Tuning a nanobody against a DUF2283 protein

The surface this nanobody covers is mostly loop, with a stretch of strand and a touch of helix, and it mixes charged side chains with hydrophobic ones. It belongs to a DUF2283 domain-containing protein from Bacillales, and the sequence here may be just one domain. All structures and binding effects below are computed predictions, not experimental measurements.

Target: MRRKFSPVRSDNKIEYEFSGELVKVTYTALTIEENKGFPVTIIETETTDIFDFSKFPNGEAVVSEIETTLSINPFISIKRINDVLELEVINYIEANATEEEKYPKWEEI

Starting nanobody: QVQLVESGGGLVQAGGSLKVSCAASGRTFRFLILAWFRQAPGKEREFVSGIYTDGDAYYADSVKGRFTISRDNTKNTVSLQMDSLKPEDTAVYYCAARSASVRLSTNPDDYRYWGQGTQVTVSS

Residues are numbered sequentially along each chain, not by an antibody scheme. Every change is made in the binder, and each trial is built on and compared with the reference, the best design up to that point.

1. Problem: Does Asp54Arg strengthen binding to the target? Solution: No, predicted binding gets much weaker. In CDR2, the binder's Asp54 lies against the target's Lys55 and forms a salt bridge with it. Arginine only grazes that lysine and the target's Ser54, and the binder's Ala100 loses contact with the target's Phe56. Trading an attractive charge for a repulsive one is the likely cause.

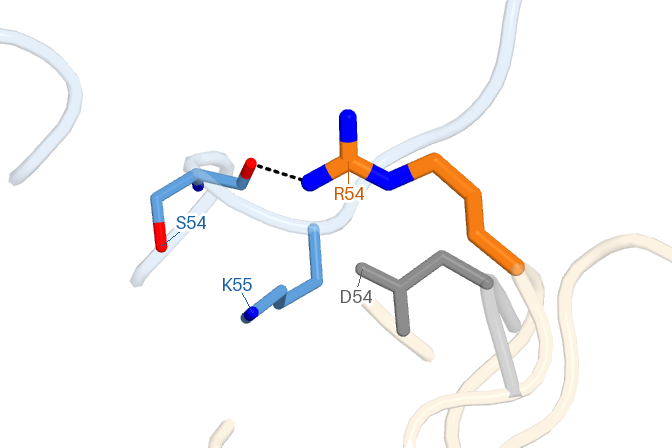
Asp54Arg near the target's Ser54 and Lys55, with the old side chain gray, the new one orange and target residues blue. These views use one predicted model apiece and draw its polar contacts as dashes; a bond that most other predictions lack is treated as absent in the text.

2. Problem: Is the variant with Ser99Thr and Val102Tyr a weaker or stronger partner? Solution: Stronger, the prediction suggests. In CDR3, Thr99 keeps serine's backbone hydrogen bond to the target's Glu67, bonds further to that residue and rests against Ile66. Val102 hardly reached the target, whereas tyrosine hydrogen-bonds to Asp49 and lies against Phe51 and Glu67. Either change could be responsible, and both enter the reference.

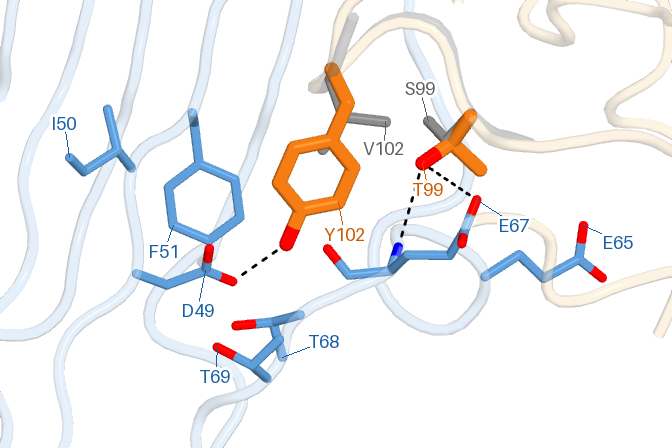
Val102Tyr and Ser99Thr, with the target's Asp49, Phe51 and Glu67.

3. Problem: Would the Tyr102Phe variant outcompete the reference? Solution: No, it is predicted to lose. Phenylalanine keeps the ring against the target's Phe51 and Glu67, and even gains a backbone hydrogen bond with Asp52. Without the hydroxyl, however, it loses Asp49, which suggests that this polar contact matters.

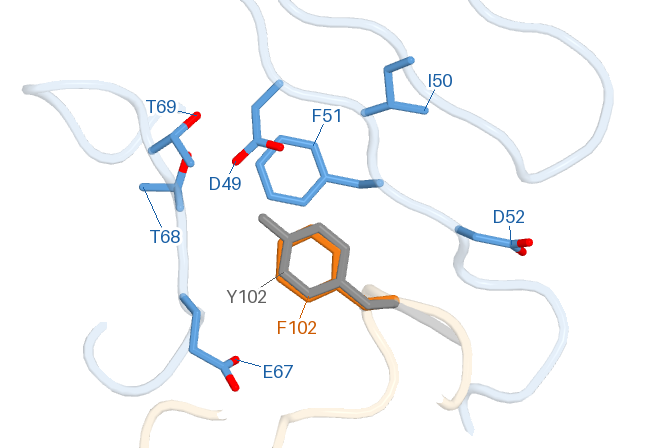
Tyr102Phe beside the target's Asp49, Phe51, Asp52 and Glu67.

4. Problem: Can you tell whether Asp56Thr with Ala100Thr improves or worsens binding? Solution: The pair worsens predicted binding. In CDR2, Thr56 gives up aspartate's salt bridge and only brushes the target's Lys55. In CDR3, Thr100 touches the target's Phe56 just as alanine did. The lost charge pair is the natural suspect, though the trial cannot separate the two changes.

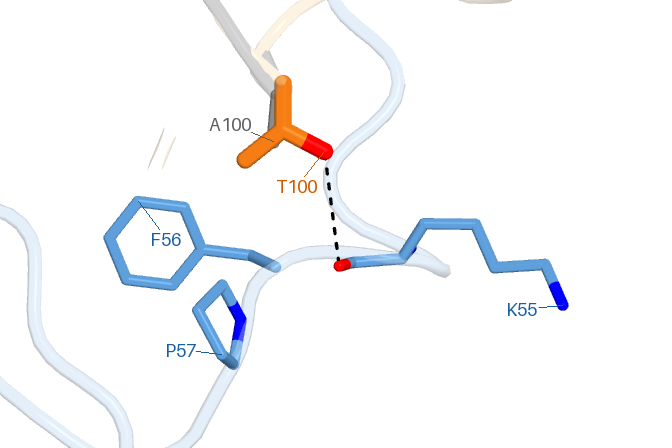
Ala100Thr near the target's Lys55, Phe56 and Pro57.

5. Problem: Suppose we swap in Tyr102Asp. Is that an upgrade? Solution: No, it is a large predicted downgrade. The variant finds no reliable placement on the target, so its contacts cannot be read. Aspartate removes the ring and would bring negative charge toward the target's Asp49 and Glu67, which plausibly repel it.

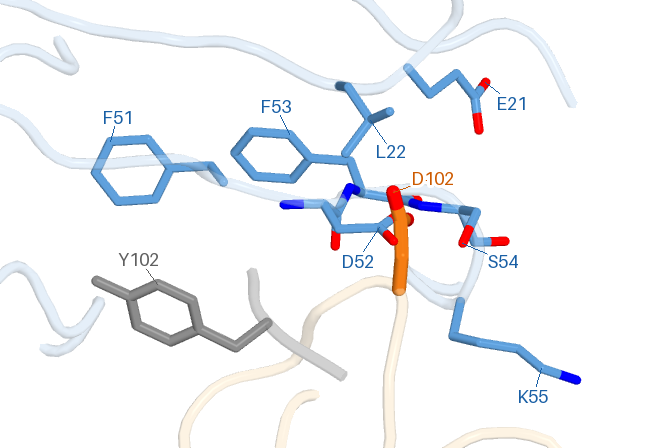
Tyr102Asp laid onto the earlier design's pose, with the target's Phe51, Asp52 and Phe53.

6. Problem: Do Phe31Ile and Tyr102Ser together raise binding? Solution: They don't; they lower predicted binding sharply. In CDR1, Phe31 spreads across the target's loop from Phe56 to Ala61. Isoleucine keeps Phe56, Pro57 and Ala61 but misses Gly59 and Glu60. Ser102 falls short of Asp49 and only skims Phe51, while the binder's Thr28 lets go of Glu65. Both smaller side chains cover less target, so either may be to blame.

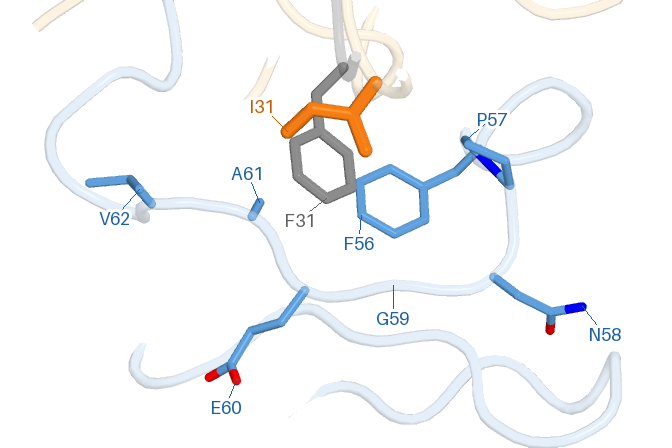
Phe31Ile against the target's loop from Phe56 to Val62.

7. Problem: Does Asp56Tyr strengthen binding? Solution: No, predicted binding gets far weaker. The binder's Asp56 pairs with the target's Lys55, and a bulky, neutral tyrosine cannot make that salt bridge. The variant has no dependable modelled position, so lost charge and crowding both remain possible explanations.

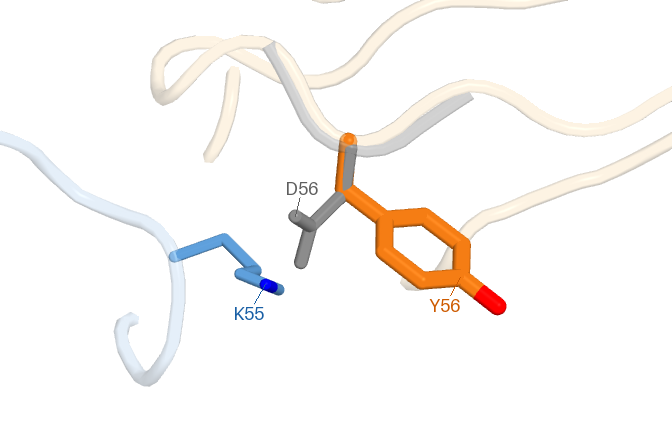
Asp56Tyr laid onto the earlier design's pose, near the target's Lys55.

8. Problem: Is the Tyr102Trp variant a weaker or stronger partner? Solution: Weaker, by the prediction. Tryptophan still hydrogen-bonds to the target's Asp49, keeps Phe51 and Glu67, and also reaches Thr68. These contacts do not explain the drop. The binder's Ala100 does leave the target's Phe56, so the larger ring may shift CDR3.

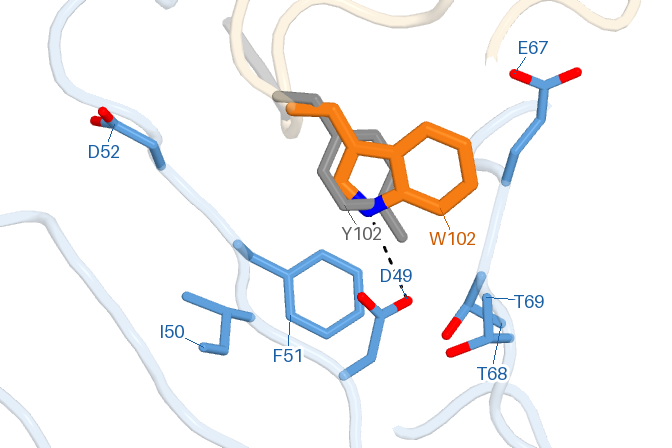
Tyr102Trp among the target's Asp49, Phe51, Glu67 and Thr68.

9. Problem: Would the Phe31Glu variant outcompete the reference? Solution: No, it is expected to lose badly, and it settles into no trustworthy arrangement on the target. Phe31 covers the target's Phe56, Pro57, Gly59, Glu60 and Ala61. Glutamate would put a charge on this largely nonpolar patch, next to an acid, probably a poor fit on both grounds.

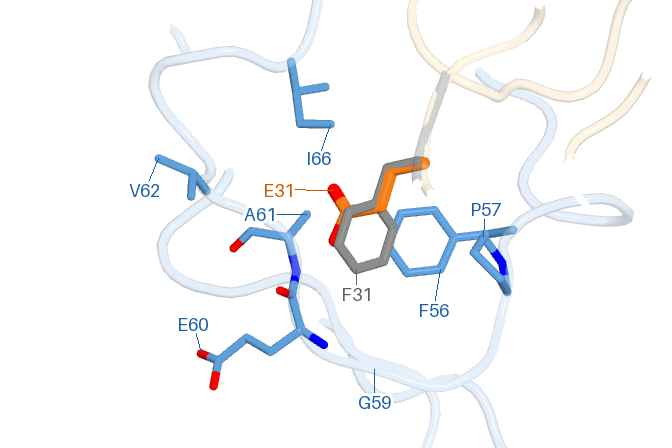
Phe31Glu laid onto the earlier design's pose, with the target's Phe56, Pro57, Glu60 and Ala61.

10. Problem: Can you tell whether Ser101Val improves or worsens binding? Solution: It improves predicted binding. This CDR3 serine makes a backbone hydrogen bond with the target's Asp52 and touches Phe53. Valine keeps both and adds Phe51 and Ile66, so a small greasy side chain seems to suit this hydrophobic cluster, even though neighboring binder residues shed some contacts. Val101 joins the reference.

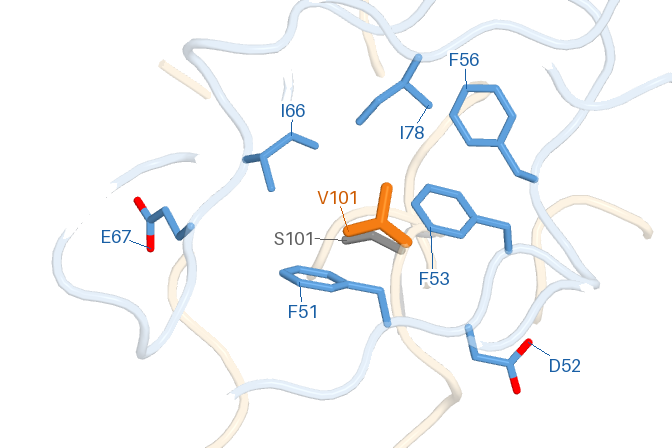
Ser101Val among the target's Phe51, Asp52, Phe53 and Ile66.

11. Problem: Suppose we swap in Asp54Lys and Tyr102Phe. Is that an upgrade? Solution: No, it is a steep predicted downgrade. The binder's Lys54 loses the salt bridge to the target's Lys55 and makes no lasting contact. Phe102 stays against Phe51 but gives up tyrosine's hydrogen bonds, including the one to Asp49. Both losses echo earlier trials, and both probably contribute.

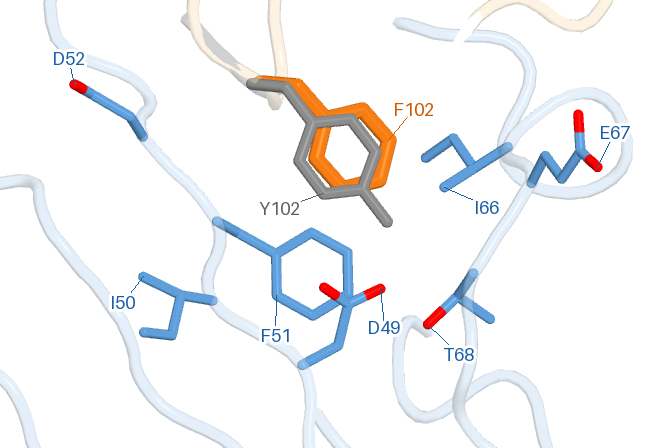
Tyr102Phe near the target's Asp49, Ile50, Phe51 and Glu67.

12. Problem: Does Tyr113Leu raise binding? Solution: It doesn't; predicted binding is flat. At the end of CDR3, Tyr113 hydrogen-bonds to the backbone of the target's Glu65 and leans on Glu67. Leucine holds neither, so these contacts appear dispensable. The reference keeps tyrosine.

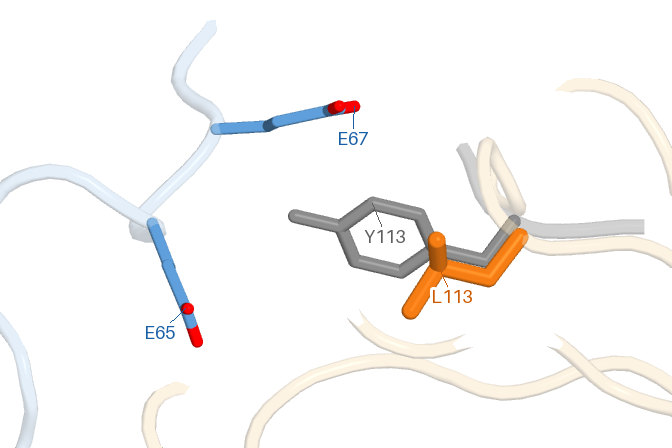
Tyr113Leu near the target's Glu65 and Glu67.

13. Problem: Does Val101Trp strengthen binding? Solution: No, predicted binding gets weaker. Tryptophan retains valine's contacts and extends to the target's Phe56. Elsewhere, the binder's Thr28 loses Val62 and Glu65, and its Thr99 loses Ile66. The big ring may fit only by pushing other parts of the binder out of place.

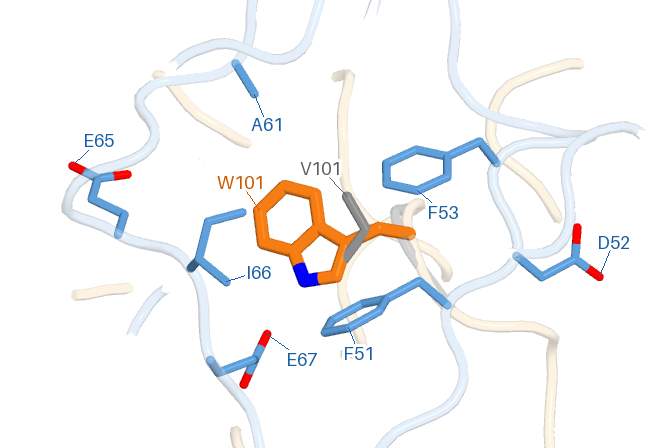
Val101Trp with the target's Phe51, Phe53 and Ile66.

14. Problem: Is the Arg30Thr variant a weaker or stronger partner? Solution: Apparently neither, in the prediction. Arg30 in CDR1 hydrogen-bonds to the backbone of the target's Asn58, while threonine only grazes Pro57. A bond from a long, flexible side chain may be worth little when water can replace it. Arg30 stays.

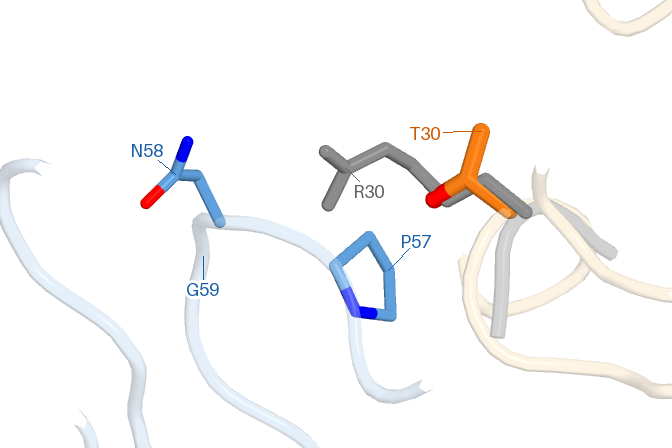
Arg30Thr beside the target's Pro57, Asn58 and Gly59.

15. Problem: Would the Tyr102Lys variant outcompete the reference? Solution: Plausibly not; they are predicted to be evenly matched. Lysine replaces tyrosine's hydrogen bond to the target's Asp49 with a salt bridge, and its long chain still lies along Ile50 and Phe51. A ring seems optional if the side chain can cover this strand and engage the acid without excess bulk. The reference keeps tyrosine.

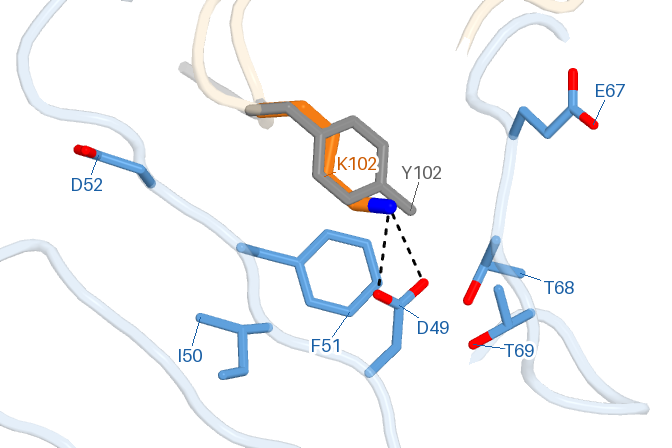
Tyr102Lys with the target's Asp49, Ile50 and Phe51.

16. Problem: Can you tell whether Arg112Pro improves or worsens binding? Solution: Neither; the predicted effect is neutral. Arg112 in CDR3 touches the target's Glu67 and forms a salt bridge with it. Proline keeps only the touch, so this charge pair seems to count for less than those at Lys55. Arg112 remains.

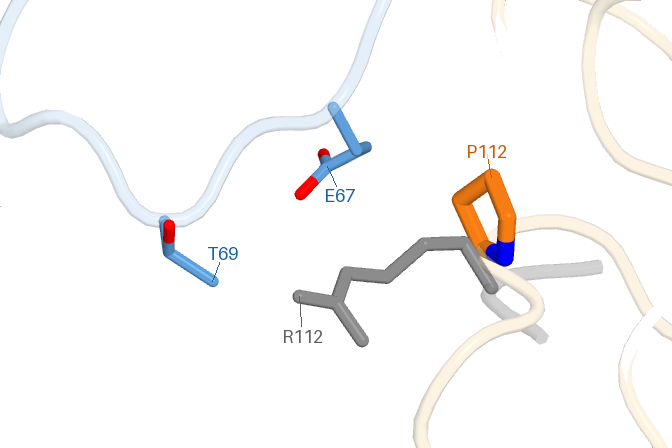
Arg112Pro near the target's Glu67 and Thr69.

17. Problem: Suppose we swap in Tyr52Glu. Is that an upgrade? Solution: Yes, a predicted upgrade. In CDR2, glutamate lies against the target's Lys55 as tyrosine did, without a clear salt bridge. The binder's Arg103 now hydrogen-bonds to the target's Ser54 and presses against Lys55, despite their like charges. The added acid may both attract the lysine and ease that repulsion. Glu52 enters the reference.

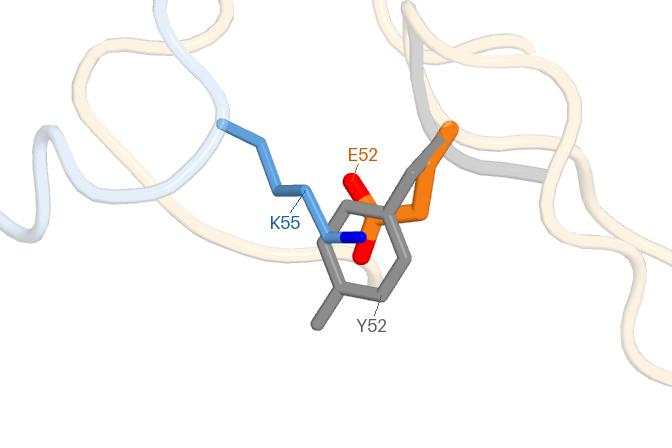
Tyr52Glu beside the target's Lys55.

18. Problem: Does Thr28Gly raise binding? Solution: It doesn't; predicted binding stays level. Thr28 in CDR1 touches the target's Val62 and hydrogen-bonds to Glu65. Glycine does neither, and the binder's Gln1 also loses its backbone bond to Glu65. This edge seems to contribute little, so Thr28's lost contacts probably do not account for the earlier drops on their own. Thr28 stays.

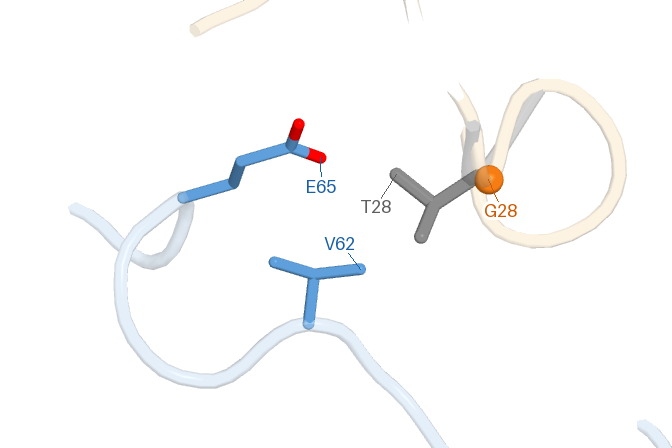
Thr28Gly near the target's Val62 and Glu65.

19. Problem: Does Ala100Tyr strengthen binding? Solution: No, predicted binding gets much weaker. Alanine only brushes the target here, whereas tyrosine reaches Phe56, Ala61, Ile66 and Ile78. Meanwhile, the binder's Tyr102 loses its backbone bond with the target's Asp52, and its Gln1 and Tyr113 lose their bonds to Glu65. The ring may act as a wedge, gaining hydrophobic contact while unseating CDR3.

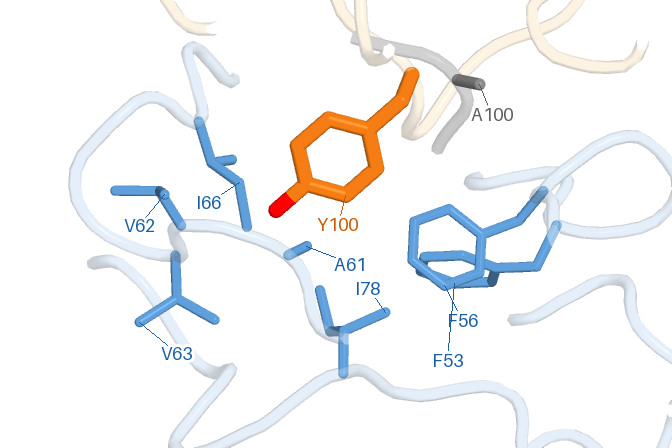
Ala100Tyr among the target's Phe56, Ala61, Ile66 and Ile78.

The best design overall comes from trial 17 and carries Tyr52Glu, Ser99Thr, Ser101Val and Val102Tyr. It is predicted to bind far better than the starting nanobody, and its interface is modelled with confidence.

Final nanobody: QVQLVESGGGLVQAGGSLKVSCAASGRTFRFLILAWFRQAPGKEREFVSGIETDGDAYYADSVKGRFTISRDNTKNTVSLQMDSLKPEDTAVYYCAARTAVYRLSTNPDDYRYWGQGTQVTVSS

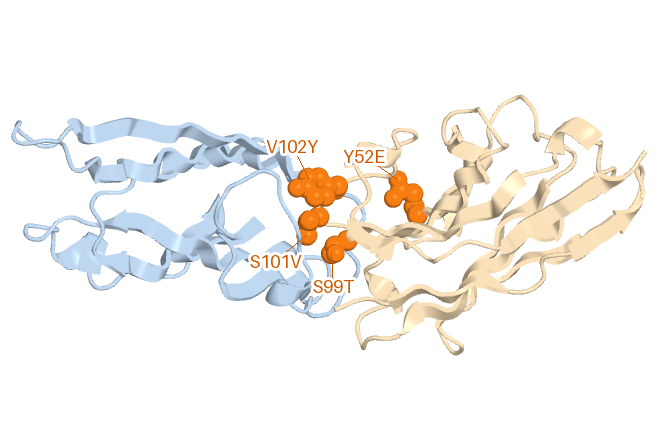
The final complex, with the target pale blue, the binder pale orange and side chains that differ from the start as orange spheres.

So what does this target want? The predictions favor acids around its Lys55, supplied by the binder's Glu52, Asp54 and Asp56. They favor a broad nonpolar side chain, Phe31, over the target's Phe56 and Pro57 loop. In CDR3, they favor compact, hydrophobic Val101 against the target's Phe51, Phe53 and Ile66, with its backbone bonded to Asp52. Binder position 102 does best with tyrosine or lysine, which can cover Phe51 and engage Asp49. Thr99 fits beside the target's Ile66, though its own contribution is never isolated.

The predictions disfavor positive charge at binder position 54, removing the acid at 56, and placing acids at 31 or 102. They also disfavor tyrosine at 100 and tryptophan at 101 or 102, even though these touch more of the target. Binder positions 28, 30, 112 and 113 each tolerate the one replacement tried, so they look like the places with the most freedom.